# A minibinder against a Nocardia DUF4189 protein

We start with a minibinder of 78 residues that lays its beta sheet against a helix of the target and pairs one strand with a target strand. The target is a DUF4189 domain-containing protein from Nocardia. Every structure and every verdict on binding here comes from computation, with no experiment behind it.

Target sequence: MSFTGKAGVAVAALGLAAGSIFGAGTANAQSLHGAIAFSEENWTYESSFDWPSFEEAKDRALTRCGYDDCEVMVSWANGCGALVWNDQGWVAAASGPNRSEAVRKAIDKLSQGVPVAQLANFGSSDLSGTKVVEVVCTSNAN

Starting binder: MLRYSDNLWELEAEDGDDFVVMYYKDGRFYAFSYKSNLKSFSSLEDALRYFEEQYRRGNLSPAGREFYEELKEFYESQ

The two are predicted to dock like this:
Amino acid sequence: MSFTGKAGVAVAALGLAAGSIFGAGTANAQSLHGAIAFSEENWTYESSFDWPSFEEAKDRALTRCGYDDCEVMVSWANGCGALVWNDQGWVAAASGPNRSEAVRKAIDKLSQGVPVAQLANFGSSDLSGTKVVEVVCTSNAN
Amino acid sequence: MLRYSDNLWELEAEDGDDFVVMYYKDGRFYAFSYKSNLKSFSSLEDALRYFEEQYRRGNLSPAGREFYEELKEFYESQ
């Protein structure tokens, strides 16, 4: 959801007028959030789940990751996040409503990053060397 | 549990926190579980042979055994 007239902040009871800003009313009331953070320099990750907001989930994952170069690769609500990587040094993350969709989307992102030279080998990577590194779901996922 | 959707084939089994998923994309079947290497097969028959061998060797978890049984039933229904 791209935003140019939206702040991503909702005014709750006034949310009718601010419903325009669109996190209208319930973003955190029903939602459980997770995140996965990754440090390329240390090639390690950490995750969080079941936090009441995106910000708390992201902050927790970054804190657990613990390195200056840790970055949030994915954050989500009411679902699952996945982290995958391959033996070529590529890493990708994605989210989805369940674990299979999160993983499939992450694998798809990984394959889109494959260098052209690898694609020239028979036109398909077959995703050799890919590892499903982590799958984290909120307790209300599925 | 086998799931179908338009243009998407997927078979999944789970037992607690354990799971196995296989899906079809671009001419290949891809299978994974928690923290596994991704496995791929050129056909459903090749996937079945792999999982049957693992089943015979006692290498499958409870979710893996359920997955094998579902895959076999699906294959035989074709």
């Amino acid at each position: 959801m791209s935003f140019t007239g939206k702040a991503g902040v909702a005014v709750a009871a006034l949310g009718l007028a601010a419903g325009s800003i669109f996190g209208a009313g319930t973003a955190n009331a029903q939602s459980l959030h997770g995140a996965i953070a990754f440090s390329e320099e240390n090639w390690t990750y950490e995750s969080s789940f079941d936090w009441p907001s995106f910000e708390e989930a992201k902050d927790r994952a970054l804190t657990r990751c613990g390195y200056d170069d840790c970055e949030v690769m994915v954050s989500w609500a009411n679902g699952c996040g996945a982290l995958v990587w391959n033996d070529q040094g590529w890493v990708a993350a994605a989210s989805g409503p369940n674990r299979s969709e999160a993983v499939r989307k992450a694998i798809d992102k990984l394959s889109q990053g494959v260098p052209v030279a690898q694609l020239a080998n028979f036109g398909s990577s077959d995703l050799s060397g890919t590892k499903v590194v982590e799958v984290v779901c909120t307790s209300n996922a599925n | 549990m086998l799931r179908y959707s338009d243009n998407l084939w997927e078979l999944e089994a789970e037992d607690g926190d354990d799971f196995v998923v296989m899906y079809y994309k671009d001419g290949r079947f891809y299978a994974f579980s928690y923290k596994s290497n991704l496995k791929s097969f050129s056909s459903l028959e090749d996937a079945l042979r792999y999982f049957e061998e693992q089943y015979r060797r006692g290498n499958l978890s409870p979710a893996g055994r359920e997955f094998y049984e579902e895959l076999k039933e699906f294959y035989e229904s074709q």

Along the target helix, binder Glu12 and Glu14 form salt bridges with Arg99, and binder Phe19, Val21, Tyr23 and Phe32 rest against Arg99, Ser100, Arg104 and Val103, respectively. At the strand pairing, binder Lys35 and Ser36 make backbone hydrogen bonds with target Val132, and binder Leu38 does so with target Thr130. We compare each step with the baseline, meaning the best design so far.

## The binder's sheet and its pairing strand

Step 1 changes binder glutamate 14 to lysine, phenylalanine 32 to valine and asparagine 37 to tyrosine, and predicted affinity decreases. In the baseline, Glu14 pairs with target Arg99, Phe32 covers target Val103 and Val132, and Asn37 only grazes the target strand. The variant cannot be placed reliably, so its contacts are unknown. A small valine may leave that hydrophobic patch poorly covered, but we cannot separate the three changes.

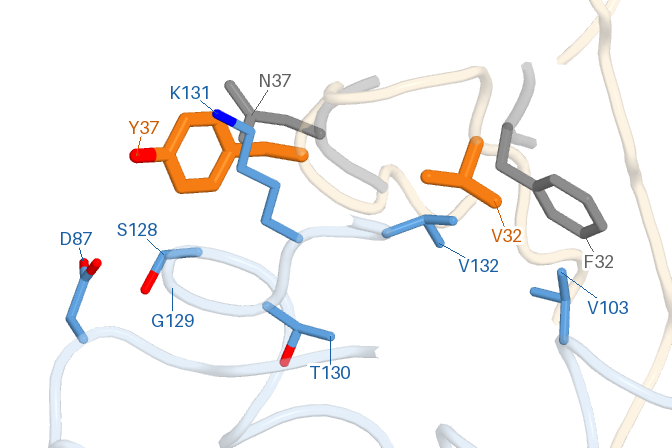
Phenylalanine 32 to valine and asparagine 37 to tyrosine near target Val103, Thr130, Lys131 and Val132, with old side chains gray, new ones orange and target residues blue. These views use one predicted model apiece and draw its polar contacts as dashes; a bond that most other predictions lack is treated as absent in the text.

In step 2, glutamate 10 to leucine, phenylalanine 32 to isoleucine and leucine 38 to isoleucine give a poorer predicted binder. Binder Glu10 hydrogen-bonds to target Ser100 and pairs with Arg104, neither of which a leucine side chain can do. The isoleucines stay hydrophobic but branch close to the backbone, which might fit less well against target Val103, Ile107 and Leu127. No dependable pose emerges to check this.

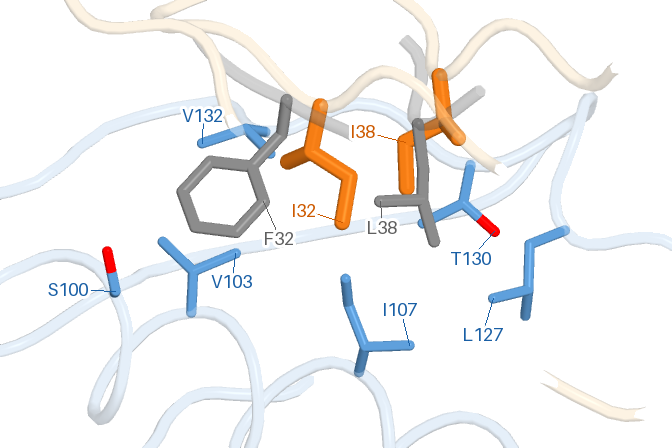
Leucine 38 to isoleucine and phenylalanine 32 to isoleucine, with target Val103, Ile107, Leu127 and Val132.

Step 3 changes lysine 35 to asparagine, and the modelled interaction gets much weaker. Binder Lys35 sits in the pairing strand and holds target Val132 through its backbone, which asparagine could also do. The variant has no trustworthy pose, and the baseline contacts do not explain so large a loss.

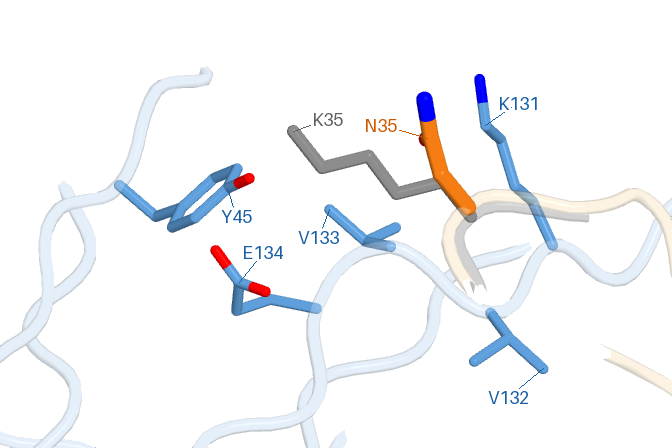
Lysine 35 to asparagine, with the variant laid onto the earlier design's pose beside target Lys131, Val132, Val133 and Glu134.

Step 4 combines tyrosine 23 to histidine, leucine 38 to alanine and serine 40 to glutamate, a set predicted to be deleterious. Binder Tyr23 leans on target Arg104, and binder Leu38 nestles among target Ile107, Leu127 and Thr130. Both replacements offer less packing surface, while Glu40 could bring negative charge toward target Asp126. Any of these may contribute, though the variant's position is uncertain.

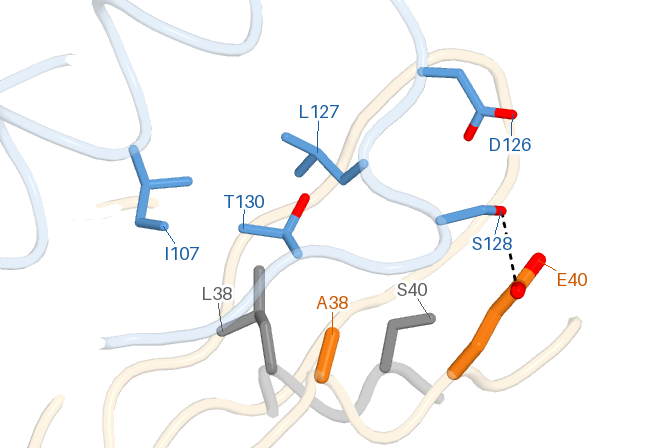
Leucine 38 to alanine and serine 40 to glutamate, with target Ile107, Asp126, Leu127 and Thr130.

With tyrosine 34 to glutamate in step 5, predicted affinity decreases. Binder Tyr34, in the loop just before the pairing strand, lies against target Glu134 and hydrogen-bonds to it. The replacement puts two negative charges close together. The binder shifts and its Lys35 gains a hydrogen bond to the backbone of target Val133, but repulsion and the lost tyrosine contacts probably outweigh that.

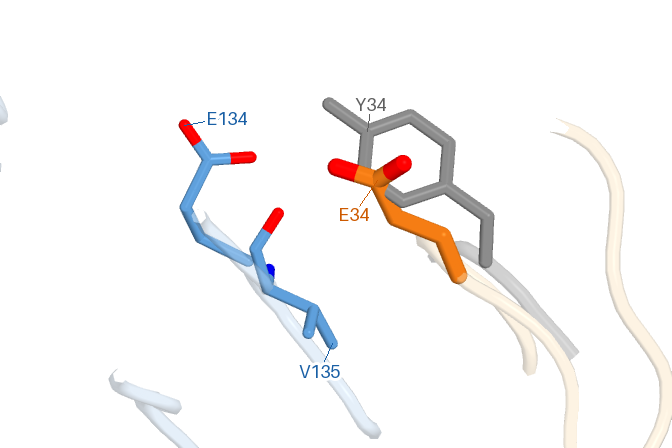
Tyrosine 34 to glutamate, beside target Glu134 and Val135.

Step 6 takes lysine 25 to histidine, tyrosine 30 to phenylalanine and lysine 35 to glutamate, and the modelled interaction gets weaker. In the baseline, Lys25 forms a salt bridge with target Asp108 and Tyr30 rests on target Leu127. An acid at binder position 35 might be unwelcome near target Glu134. With three changes and no reliable complex, that remains a guess.

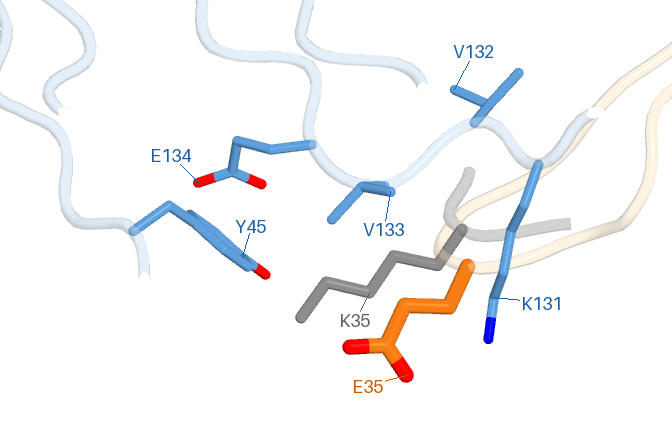
Lysine 35 to glutamate, with target Tyr45 and the strand from Lys131 to Glu134.

For step 7 we have glutamate 10 to lysine, tyrosine 30 to phenylalanine and tyrosine 34 to isoleucine. This is a far poorer predicted binder, with no convincing placement. Lys10 would put positive charge where the baseline pairs with target Arg104, and Ile34 cannot make the side-chain hydrogen bond to target Glu134. Phe30 loses only a hydroxyl, but its share is unknown too.

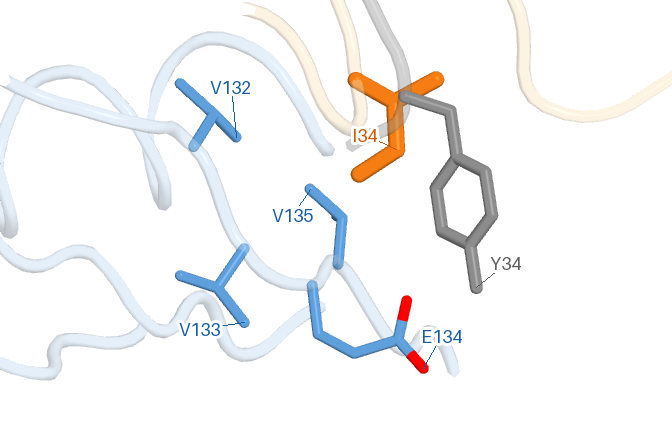
Tyrosine 34 to isoleucine, alongside target Val132, Val133, Glu134 and Val135.

## The target's Arg99 and Leu127 patches

Step 8 changes phenylalanine 19 to valine, and predicted affinity decreases sharply. Phe19, on the binder's second strand, lies against target Arg99. An aromatic ring offers a broad face to arginine's long chain and flat charged group, and valine is probably too short to replace it. The variant has no settled pose, but here the loss traces to a single position.

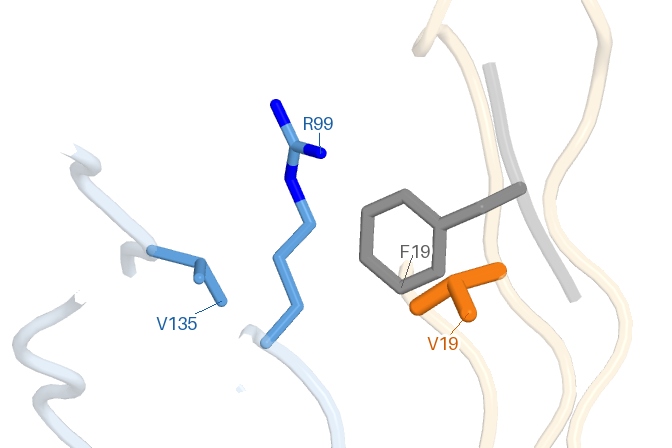
Phenylalanine 19 to valine, with target Arg99 and Val135.

In step 9, phenylalanine 19 to asparagine, asparagine 37 to histidine and leucine 38 to glycine are together predicted to be strongly deleterious. The binder again loses its ring at target Arg99, along with the side chain that meets target Ile107 and Leu127. Glycine may also loosen the end of the pairing strand. No credible pose results, and although the outcome agrees with step 8, it isolates nothing.

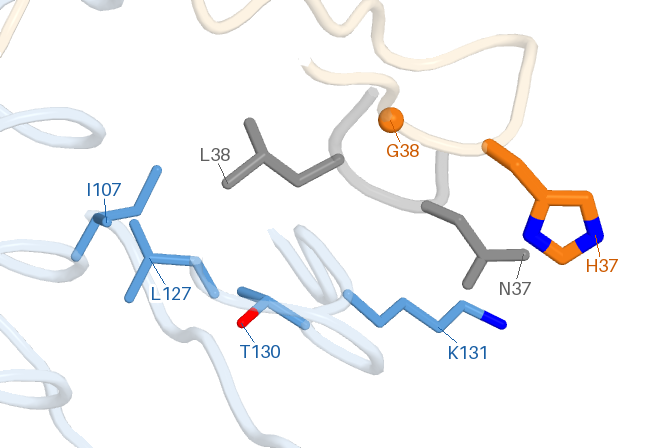
Leucine 38 to glycine and asparagine 37 to histidine, with the variant laid onto the earlier design's pose near target Ile107, Leu127, Thr130 and Lys131.

Step 10, arginine 28 to isoleucine, is predicted to be neutral. Arg28, on the binder's third strand, touches target Asp126, whereas isoleucine finds no lasting partner. Binder Tyr34 also stops packing against target Glu134. These contacts seem to count for little here, and the starting design remains our baseline.

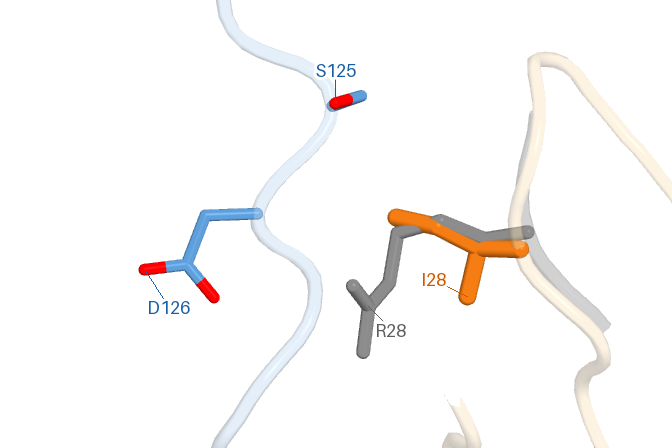
Arginine 28 to isoleucine, near target Ser125 and Asp126.

## The target strand from Lys131 to Val135

Step 11 changes tyrosine 34 to glutamine, and predicted affinity increases. Binder Gln34 keeps the hydrogen bond and packing with target Glu134 and adds a hydrogen bond to the backbone of Val135. The pose shifts, and binder Lys35 gains a salt bridge with target Glu134. Compare the glutamate of step 5, which has nearly the same shape. The difference is probably that an amide is neutral and can donate hydrogen bonds. Gln34 joins the baseline.

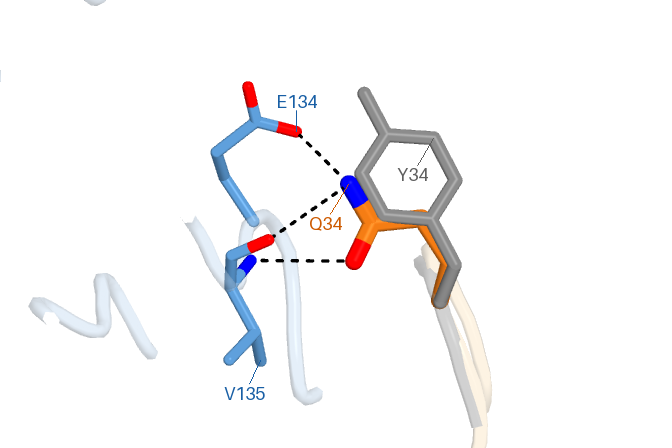
Tyrosine 34 to glutamine, with the old binder laid onto the new pose beside target Glu134 and Val135.

Step 12 changes lysine 35 to asparagine on this baseline, and the modelled interaction gets stronger. The binder gives up its salt bridge with target Glu134, but Asn35 hydrogen-bonds to target Lys131, and its backbone now pairs with target Val133 as well as Val132. We carry it forward.

This is the very change that costs so much in step 3, and the two backgrounds differ only at position 34. Perhaps the pose adopted with Gln34 lets asparagine extend the strand pairing. A change's effect can reverse when its neighbour changes.

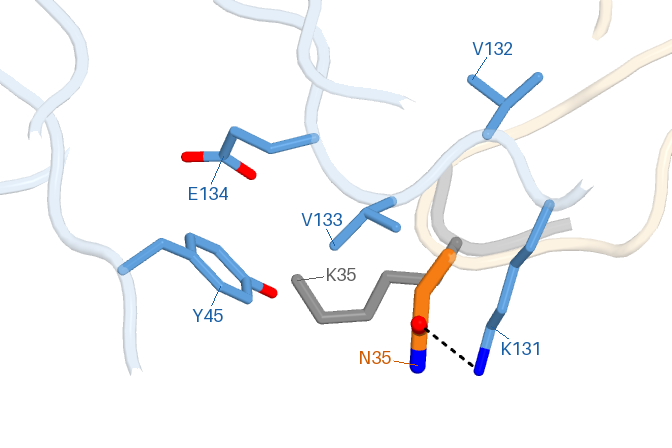
Lysine 35 to asparagine, with target Lys131, Val132, Val133 and Glu134.

## The helix-facing surface and the surrounding scaffold

Valine 21 to tyrosine, in step 13, makes a much poorer predicted binder. Val21, on the binder's second strand, fits against target Arg99 and Ser100. Tyrosine still touches Ser100 and gains a hydrogen bond to target Arg104, but the binder moves. Its Glu10 loses a hydrogen bond to Ser100, its Tyr23 loses packing there, and its Phe32 leaves Arg99. The ring is likely too bulky for this spot, and valine stays.

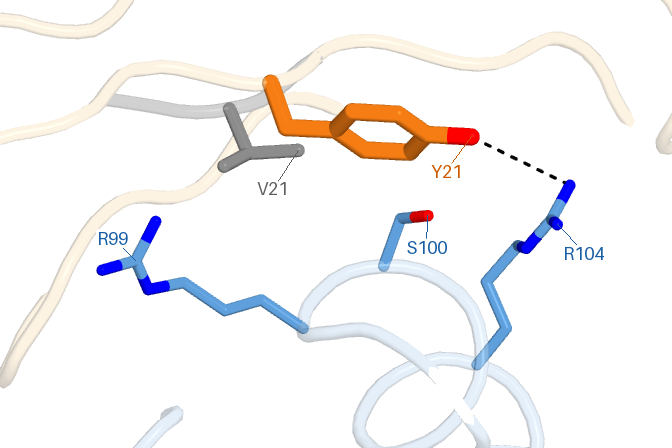
Valine 21 to tyrosine, with target Arg99, Ser100 and Arg104.

Step 14 brings glutamate 10 to asparagine, glutamate 14 to lysine and lysine 25 to serine, and the result is a better predicted binder. Binder Asn10 rests against target Ser100 where glutamate made a hydrogen bond. Lys14 replaces a salt bridge to target Arg99 with a nearby like charge. Ser25 loses the salt bridge to target Asp108 and only brushes Arg104.

These contacts do not explain the gain, and no single change can take the credit. They do suggest that those two salt bridges are dispensable in this setting. All three changes enter the baseline.

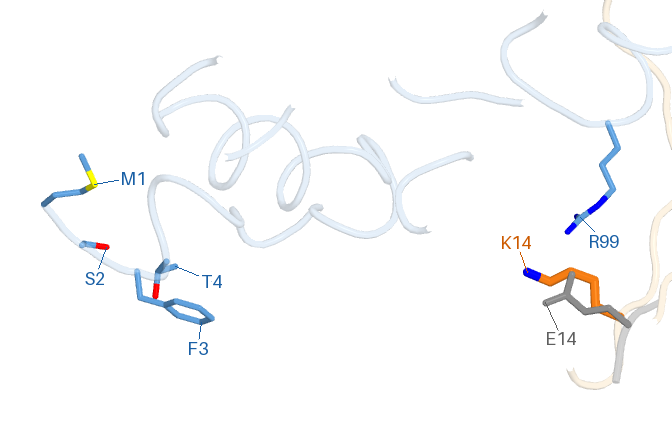
Glutamate 14 to lysine, with target Arg99 and the stretch from Met1 to Thr4.

Step 15 changes aspartate 6 to asparagine, and predicted affinity stays about the same. Neither residue in this binder loop makes steady contact with the target. Binder Asn10 loses its packing against target Ser100, apparently at little cost. The baseline keeps Asp6.

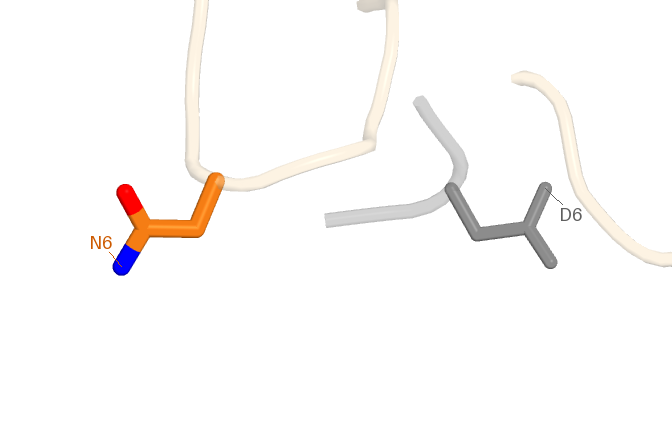
Aspartate 6 to asparagine, with the old binder laid onto the new pose and no target residue close enough to draw.

In step 16, glutamate 66 to isoleucine is predicted to be neutral. This position in the binder's second helix has no consistent target partner, whether charged or hydrophobic. Binder Asn10 gains a hydrogen bond to target Ser100 without evident benefit, and the change is not kept.

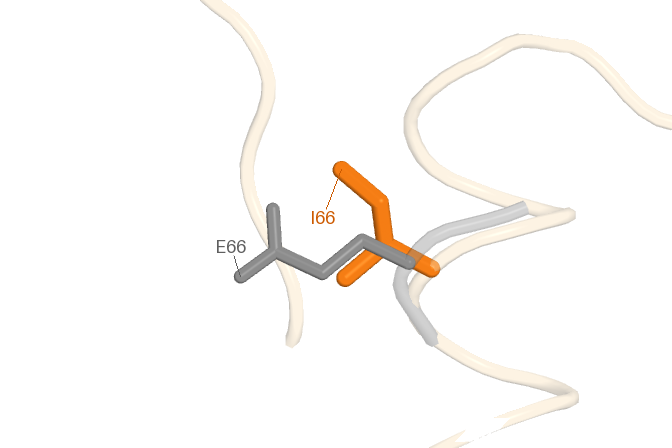
Glutamate 66 to isoleucine, with no target residue near enough to show.

With serine 61 to glutamate in step 17, the modelled interaction is essentially unchanged. The pose shifts, but this binder loop position engages the target neither before nor after, which probably explains why the added charge matters little. Ser61 stays.

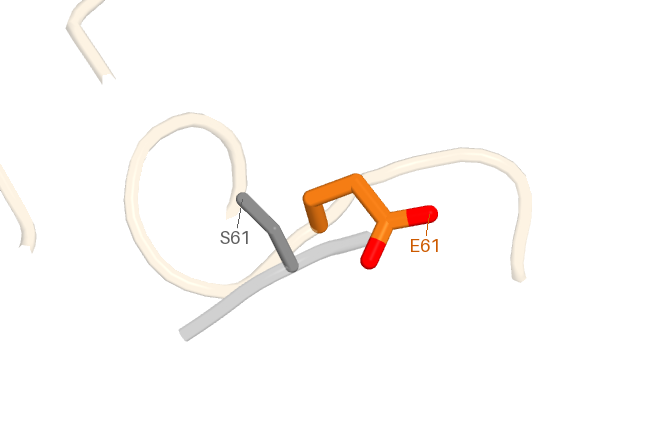
Serine 61 to glutamate, with no target residue within drawing range.

Step 18, aspartate 15 to tyrosine, gives about as good a predicted binder as the baseline. The position follows Lys14 on the binder's first strand, yet neither side chain holds a target contact, so the ring seems to have nothing to pack against. The baseline stands.

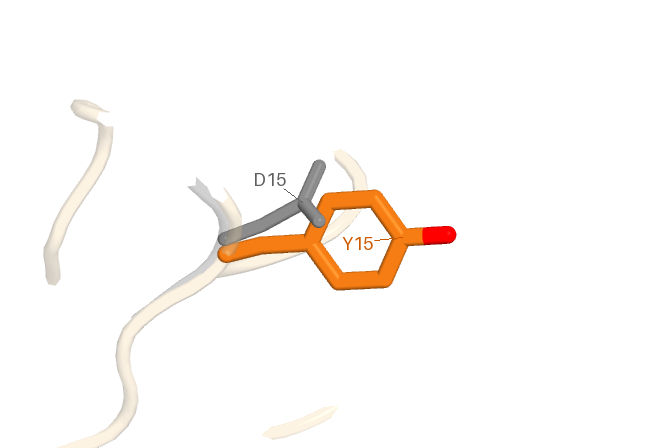
Aspartate 15 to tyrosine, with the old binder laid onto the new pose and no target residue close enough to appear.

## What this target wants from a binder

The best design is the one from step 14, a far better predicted binder than the start, with a confidently modelled interface. It carries glutamate 10 to asparagine, glutamate 14 to lysine, lysine 25 to serine, tyrosine 34 to glutamine and lysine 35 to asparagine.

Final binder: MLRYSDNLWNLEAKDGDDFVVMYYSDGRFYAFSQNSNLKSFSSLEDALRYFEEQYRRGNLSPAGREFYEELKEFYESQ

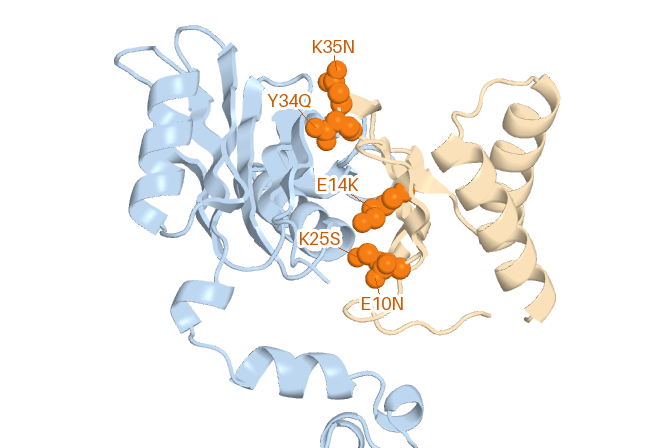
The whole final complex, with the target pale blue, the binder pale orange and side chains that differ from the start as orange spheres.

Along the target strand, the predictions favor backbone pairing through binder positions 35, 36 and 38, supported by neutral amides. Binder Gln34 hydrogen-bonds to target Glu134 and Val135, and Asn35 is favored beside Gln34 but strongly disfavored beside Tyr34. An acid at position 34 is best avoided. Binder Leu38 covers target Ile107, Thr130 and Val132 and looks worth keeping, though it is only ever replaced alongside other changes.

Against the target helix, the predictions favor aromatic rings around a compact hydrophobic residue. The clearest evidence is for binder Phe19 on target Arg99, and for binder Val21, where a bulky ring is disfavored. Binder Tyr23 and Phe32 complete that surface, with support only from combined changes.

Charge pairing is a less dependable guide. Binder Glu12 retains its salt bridge with target Arg99 and is never tested, while those from positions 14, 25 and 35 disappear in steps that increase predicted affinity. The changes tried at binder positions 6, 15, 28, 61 and 66 make little difference. Overall, the predictions favor keeping the close fit on the helix and extending the hydrogen bonds along the strand.